# Designing a minibinder for a radical SAM protein

The target is a radical SAM protein from Eubacteriales.

Target sequence: MMITYEVGENLYINTTNRCSNACEFCIRTRQEGYGTANSLWLKEEPTKEEILEDILKRDLEKYPELVFCGFGEPFYRIDDILWVVKKLKETKLVTVRINTNGLGDLILGYRVSPKLEGIIDIVSISLNASNAKDYDAICHPEFGEQSFEAMLTFAKTAKEYVPLVIFSVVDVIGTEEIEACRRIAKDCGVEFRIRDEL

Starting binder sequence: GMTEREIVRAMNRMRRALLKQMTKAREYASAEAVIRNMKQAAAEYAADLKREHGLNPAKSRLVDQLVPRVIRRLTKIIFRGQ

The two are predicted to dock like this:
Amino acid sequence: MMITYEVGENLYINTTNRCSNACEFCIRTRQEGYGTANSLWLKEEPTKEEILEDILKRDLEKYPELVFCGFGEPFYRIDDILWVVKKLKETKLVTVRINTNGLGDLILGYRVSPKLEGIIDIVSISLNASNAKDYDAICHPEFGEQSFEAMLTFAKTAKEYVPLVIFSVVDVIGTEEIEACRRIAKDCGVEFRIRDEL
Amino acid sequence: GMTEREIVRAMNRMRRALLKQMTKAREYASAEAVIRNMKQAAAEYAADLKREHGLNPAKSRLVDQLVPRVIRRLTKIIFRGQ
Repeated sequence: MMITYEVGENLYINTTNRCSNACEFCIRTRQEGYGTANSLWLKEEPTKEEILEDILKRDLEKYPELVFCGFGEPFYRIDDILWVVKKLKETKLVTVRINTNGLGDLILGYRVSPKLEGIIDIVSISLNASNAKDYDAICHPEFGEQSFEAMLTFAKTAKEYVPLVIFSVVDVIGTEEIEACRRIAKDCGVEFRIRDEL
Repeated sequence: GMTEREIVRAMNRMRRALLKQMTKAREYASAEAVIRNMKQAAAEYAADLKREHGLNPAKSRLVDQLVPRVIRRLTKIIFRGQ
């Protein structure tokens, strides 16, 4: 069971197995582990104190970013994550990114972005489709077709509280869909990034 | 004066502000210009912090140690994938 693991130059933090989606591109449906982790499936959700302690065992100077990701959706644990990051920033220079499906408002039942202000530096949202029907068919969100518009609203709201908001797509969705997603990012006023499938 | 914790918090606030400003500036300025402007803004922030809070030599040295670390890490983040 791995709370922290390395991927490329960054330290990744795994806080929960809970997720609102069953995406076809999701690494959790394709393999057990990633980076330096043999498996990302948690036996139990760690406490916020355990998460903080595990992060602090690392040489944080080595990592450009600390990335909350793992197999689950970090926004299920957002209050614990915010507590951890606030503690870290009292004594450490850290840049914190959350990789998210963008459905935190639906998961939590309120507009969460104001809580990120001053704490979270980067929010990277997995877009991967250019309309609600295709998003629903690819990502299988438990909230159904309202999910796509909620994700876009979250992105627009988050950019007012977080210095950098990104829509991310995997390169395998194809050239036409990539360009349609790029236009969505432009219209939302957020950054756009293409990544390899893994 | 400031405590070391307050200085670290200020450095994290500076880094967050620079991340926002320089990511936006990258859209219309060269990498060299963005990095130069980031260094200048960080130096001005550091000088203001030392002056406004009357930092003693040890605290001023801490600020001077942290600024280059902020610049190095932001450069990696802002220009990642280029």

All structures and binding effects here are computed predictions, not laboratory measurements.

## 1. Position 23

What happens with arginine in place of Thr23, a residue in binder helix 1 that grazes target Leu164 and Glu191?

Predicted binding is weaker, so the starting design remains the current lead. Arg23 rests against both strand residues and hydrogen-bonds to the backbone of target Pro163. These added contacts do not explain the loss.

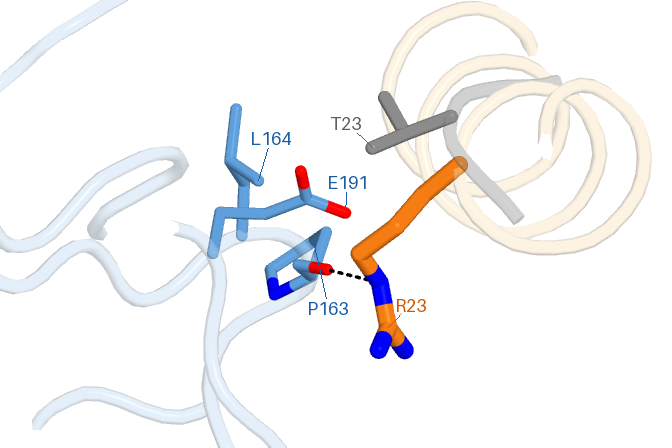
Arginine (orange) in place of Thr23 (gray), with target Pro163, Leu164 and Glu191 (blue). The close-ups each come from a single predicted structure, whose polar contacts are dashed; the discussion ignores those that don't recur across predictions.

## 2. Positions 8, 12 and 66

Binder Val8 lies against target Glu90, Thr91 and Lys92. Binder Asn12 hydrogen-bonds to the target backbone at Lys89, Lys92 and Val94, while binder Leu66 brushes target Leu93. What about glutamate in place of Val8, tyrosine in place of Asn12 and tryptophan in place of Leu66?

Computed binding drops sharply, and no reliable pose emerges. Tyrosine may not fit where asparagine bonds, and glutamate may repel target Glu90, but this step cannot separate the causes.

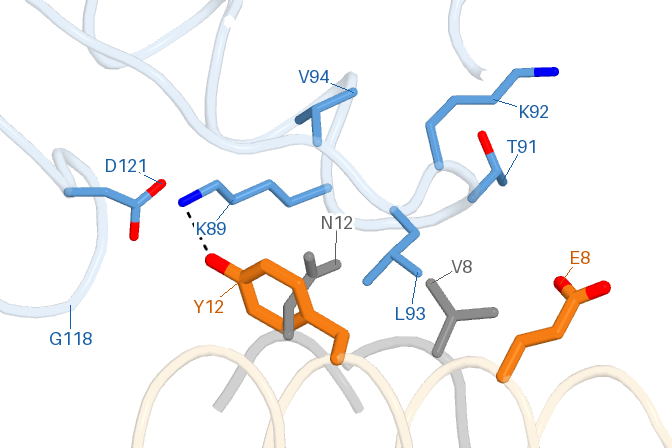
Tyrosine in place of Asn12 and glutamate in place of Val8, with target Lys89, Lys92 and Val94.

## 3. Position 20

In helix 1, binder Lys20 leans on target Pro163. Does glutamate in place of Lys20 matter?

Predicted affinity is about the same, and the mutation is not kept. Glu20 touches the same proline, suggesting that this contact is indifferent to charge.

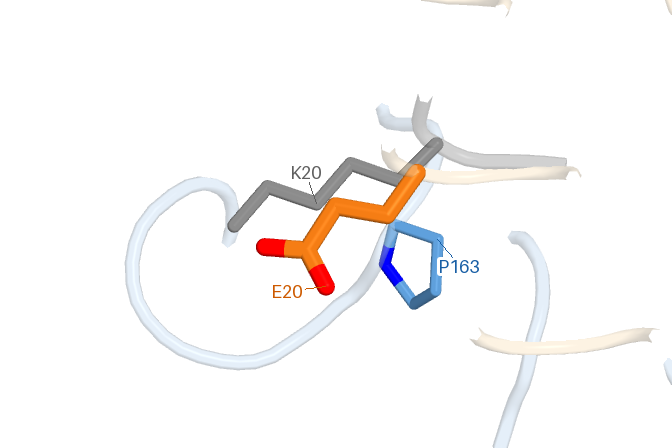
Glutamate in place of Lys20, beside target Pro163.

## 4. Positions 9, 11 and 26

Along binder helix 1, Arg9 contacts target Glu90, Met11 grazes target Leu93, and Arg26 forms a salt bridge with target Glu191 near Arg193. What follows from threonine in place of Arg9, glycine in place of Met11 and proline in place of Arg26?

Computed binding hardly moves, and the current lead stays. Thr9 and Gly11 make only faint contact, and Pro26 makes no lasting one. Losing the salt bridge may be offset by less repulsion from target Arg193.

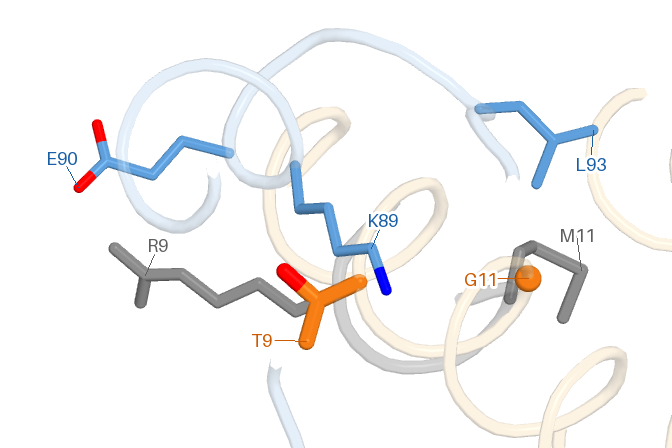
Threonine in place of Arg9 and glycine in place of Met11, with target Lys89, Glu90 and Leu93.

## 5. Positions 12, 20 and 23

The binder's Asn12 bonds to the target backbone, its Lys20 meets target Pro163, and its Thr23 skims target Leu164 and Glu191. How does it fare with glutamine in place of Asn12, valine in place of Lys20 and lysine in place of Thr23?

The combination is expected to hurt badly, and the binder cannot be placed with confidence. Glutamine's extra carbon may misalign the hydrogen-bonding amide, though the other mutations could contribute.

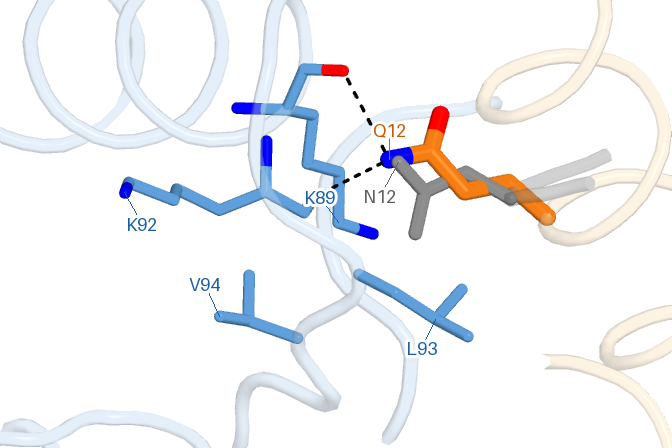
Glutamine in place of Asn12, with target Lys89, Lys92, Leu93 and Val94.

## 6. Positions 12, 15 and 76

One turn from the backbone-bonding Asn12, binder Arg15 hydrogen-bonds to target Val94 and Thr95 and pairs with target Asp121. Binder Lys76 pairs with target Glu9. What comes of isoleucine in place of Asn12, lysine in place of Arg15 and isoleucine in place of Lys76?

Predicted affinity is far lower, with no dependable pose. Isoleucine's side chain can form neither hydrogen bonds nor salt bridges, which may matter at either site.

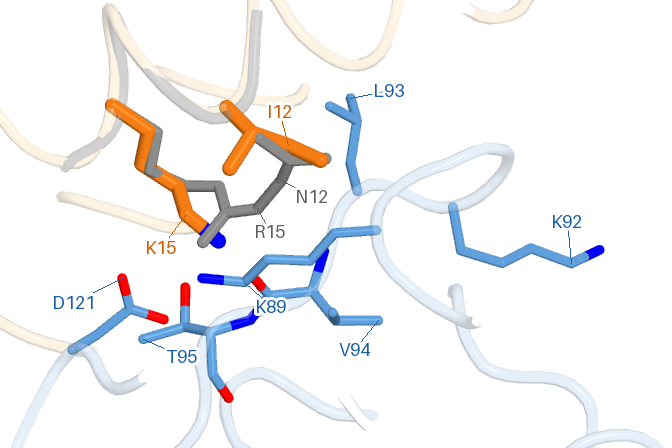
Lysine in place of Arg15 and isoleucine in place of Asn12, overlaid on the earlier pose beside target Val94, Thr95 and Asp121.

## 7. Position 73

In binder helix 3, Arg73 forms a salt bridge with target Glu61 and hydrogen-bonds to the target backbone at Glu61 and Leu93. What does phenylalanine in place of Arg73 do?

Predicted binding is much stronger, and this variant becomes the current lead. The ring lies against target Glu61, Tyr63 and Pro64, while binder Arg69 gains contact with target Leu93. Reaching the Tyr63–Pro64 loop, whose rings offer nonpolar surface, plausibly explains the gain.

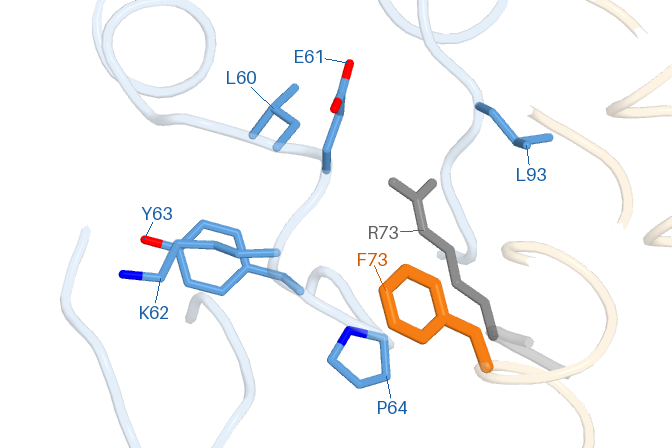
Phenylalanine in place of Arg73, with target Glu61, Tyr63, Pro64 and Leu93.

## 8. Positions 66 and 73

Binder Leu66 now rests on target Leu93, and binder Phe73 on target Glu61, Tyr63 and Pro64. What about alanine in place of Leu66 and leucine in place of Phe73?

Computed binding holds level, so neither is adopted. Ala66 scarcely reaches target Leu93, but Leu73 retains target Tyr63 and Pro64, suggesting that an aromatic ring is optional.

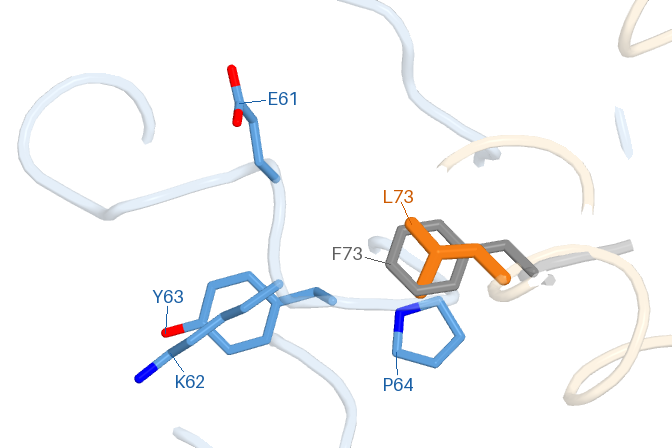
Leucine in place of Phe73, with target Glu61, Tyr63 and Pro64.

## 9. Positions 9 and 16

Binder Arg9 now only brushes target Lys89 and Glu90. Binder Arg16 pairs with target Asp121 and hydrogen-bonds to the target backbone at Ile120 and Tyr161. What results from methionine in place of Arg9 and alanine in place of Arg16?

Predicted affinity is higher, and both mutations join the current lead. Met9 settles against target Glu90, Ala16 grazes target Asp121 and Pro163, and binder Leu19 reaches target Leu164. Better nonpolar packing may outweigh the lost polar bonds, though neither mutation is tested alone.

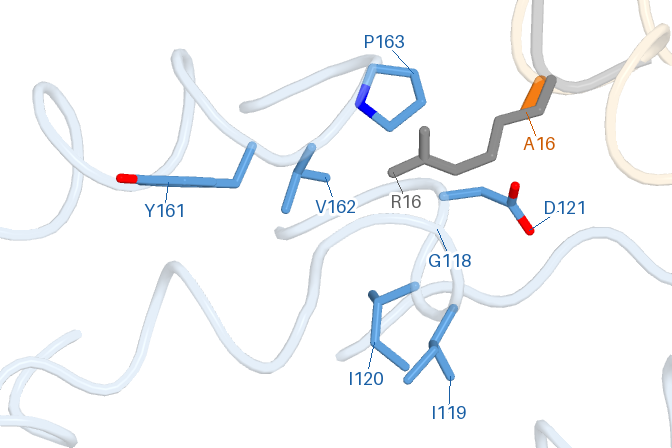
Alanine in place of Arg16, with target Ile120, Asp121, Tyr161 and Pro163.

## 10. Positions 15, 69 and 70

Binder Arg15 bonds to target Val94, Thr95 and Asp121 and sits near target Lys89. Binder Arg69 pairs with target Glu61 and, like binder Val70, touches target Leu93. What happens with alanine in place of Arg15, leucine in place of Arg69 and alanine in place of Val70?

Computed binding goes up, and all three carry forward. Leu69 presses against target Glu61 and Leu93, while both alanines only skim the latter. Binder Lys76 and Ile77 gain contact with target Pro64. Reduced repulsion from target Lys89 and a closer fit of helix 3 may both contribute.

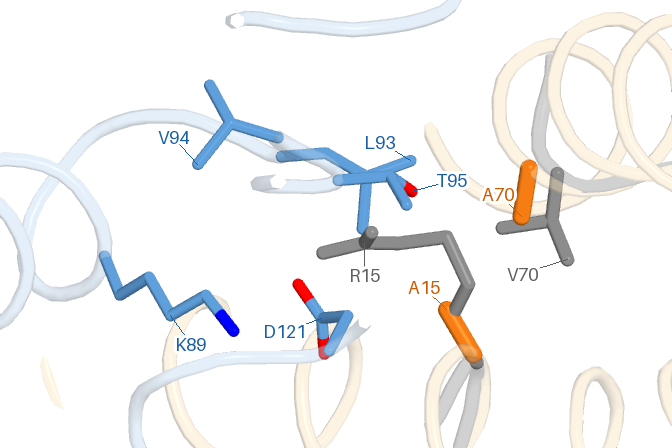
Alanines in place of Arg15 and Val70, with target Lys89, Leu93, Thr95 and Asp121.

## 11. Position 66

Binder Leu66 now lightly touches target Leu93. Does isoleucine in place of Leu66 make a difference?

Predicted binding is essentially unchanged, and the current lead stands. Binder Ile66 and Phe73 both gain contact with that loop leucine, apparently to little effect.

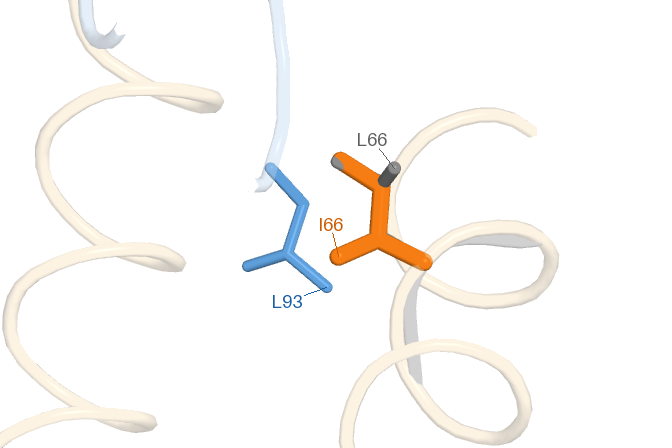
Isoleucine in place of Leu66, beside target Leu93.

## 12. Positions 9, 32 and 73

Binder Met9 touches target Glu90, binder Glu32 in helix 2 has no steady target partner, and binder Phe73 covers target Glu61, Tyr63 and Pro64. What about glutamine in place of Met9, alanine in place of Glu32 and arginine in place of Phe73?

The set is expected neither to help nor to hurt, and is left aside. Gln9 makes only slight contact and Ala32 none that lasts. Unlike in the starting design, Arg73 rests on target Pro64 and hydrogen-bonds to the target backbone at Leu60, Tyr63 and Leu93. Engaging the same loop may let it match phenylalanine here.

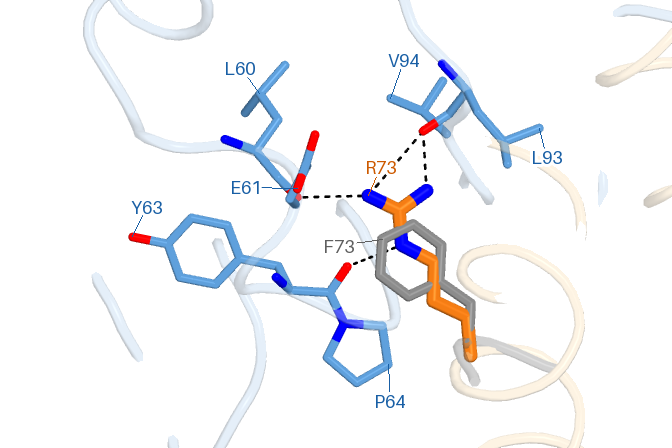
Arginine in place of Phe73, with target Leu60, Tyr63, Pro64 and Leu93.

## 13. Positions 5 and 73

Binder Arg5 meets target Glu90, and binder Phe73 the target's Tyr63–Pro64 loop. How do proline in place of Arg5 and lysine in place of Phe73 fare?

Predicted affinity stays similar, leaving the current lead in place. Pro5 keeps the contact, probably tolerated because it lies near the helix's start. Lys73 touches target Glu61 and Pro64 and repeats arginine's backbone bonds from the previous step, which may compensate for the ring.

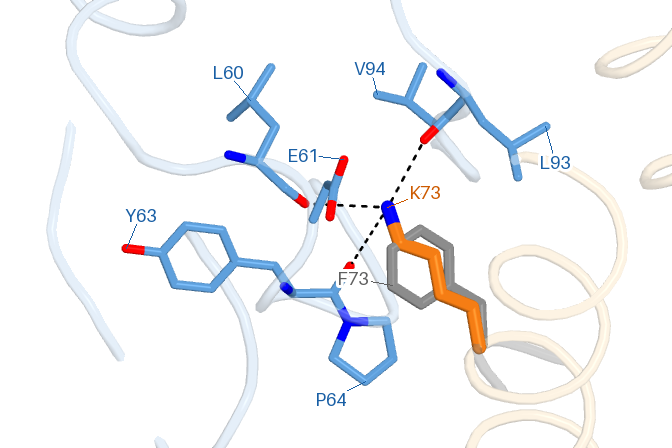
Lysine in place of Phe73, with target Leu60, Tyr63, Pro64 and Leu93.

## 14. Position 80

In helix 3, binder Arg80 forms a salt bridge with target Glu65, close to target Arg97. What does phenylalanine in place of Arg80 bring?

Computed binding barely shifts, and arginine stays. Phe80 finds no steady target contact, so the lost attraction and lost repulsion may cancel.

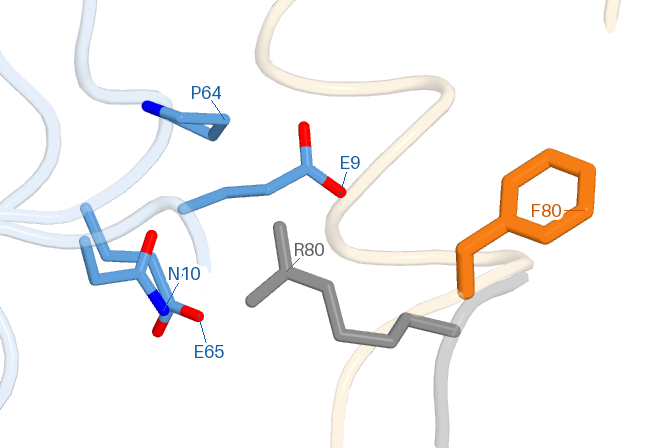
Phenylalanine in place of Arg80, with target Glu9, Asn10, Pro64 and Glu65.

## 15. Positions 16 and 19

Binder Ala16 grazes target Asp121 and Pro163, while binder Leu19 nestles among target Asp121, Ile122, Pro163 and Leu164. What follows from proline in place of Ala16 and phenylalanine in place of Leu19?

Computed binding goes down, and both are dropped. Pro16 touches target Pro163, Phe19 retains only target Ile122 and Pro163, and binder Lys20 and Thr23 lose contacts. Proline may distort the middle of helix 1, or the larger ring may fit poorly.

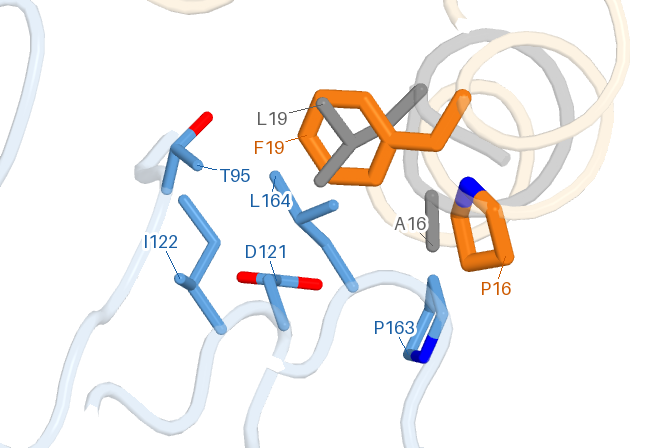
Phenylalanine in place of Leu19 and proline in place of Ala16, with target Asp121, Ile122, Pro163 and Leu164.

## What the predictions favor

The best design overall comes from step 10, with far stronger predicted binding than the start. It carries Met9, Ala15, Ala16, Leu69, Ala70 and Phe73.

Final sequence: GMTEREIVMAMNRMAAALLKQMTKAREYASAEAVIRNMKQAAAEYAADLKREHGLNPAKSRLVDQLVPLAIRFLTKIIFRGQ

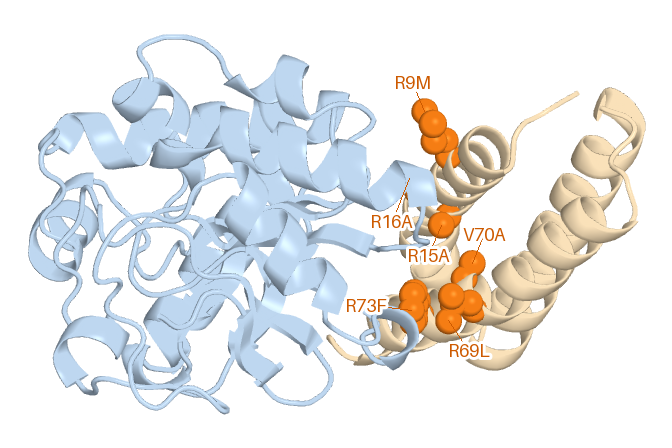
The final complex, with the target pale blue, the binder pale orange and side chains that differ from the start as orange spheres.

On binder helix 1, the predictions favor a short amide, Asn12, against the target backbone at Lys89, Lys92 and Val94. Nonpolar Val8 and Met9 lie by target Glu90, Leu19 lies by target Ile122 and Pro163, and positions 15 and 16 do well with alanine.

On binder helix 3, the clearest preference is for position 73 to reach target Tyr63 and Pro64. Phenylalanine and leucine do so, as do arginine and lysine in the later variants. Nonpolar Leu69 and Ile77 flank this position, and binder Lys76 pairs with target Glu9. Several arginine salt bridges appear dispensable.

The predictions disfavor arginine at binder position 23, and proline at 16 combined with phenylalanine at 19. Replacing Asn12 looks riskiest: every variant lacking it has much weaker predicted binding, although each also carries other mutations.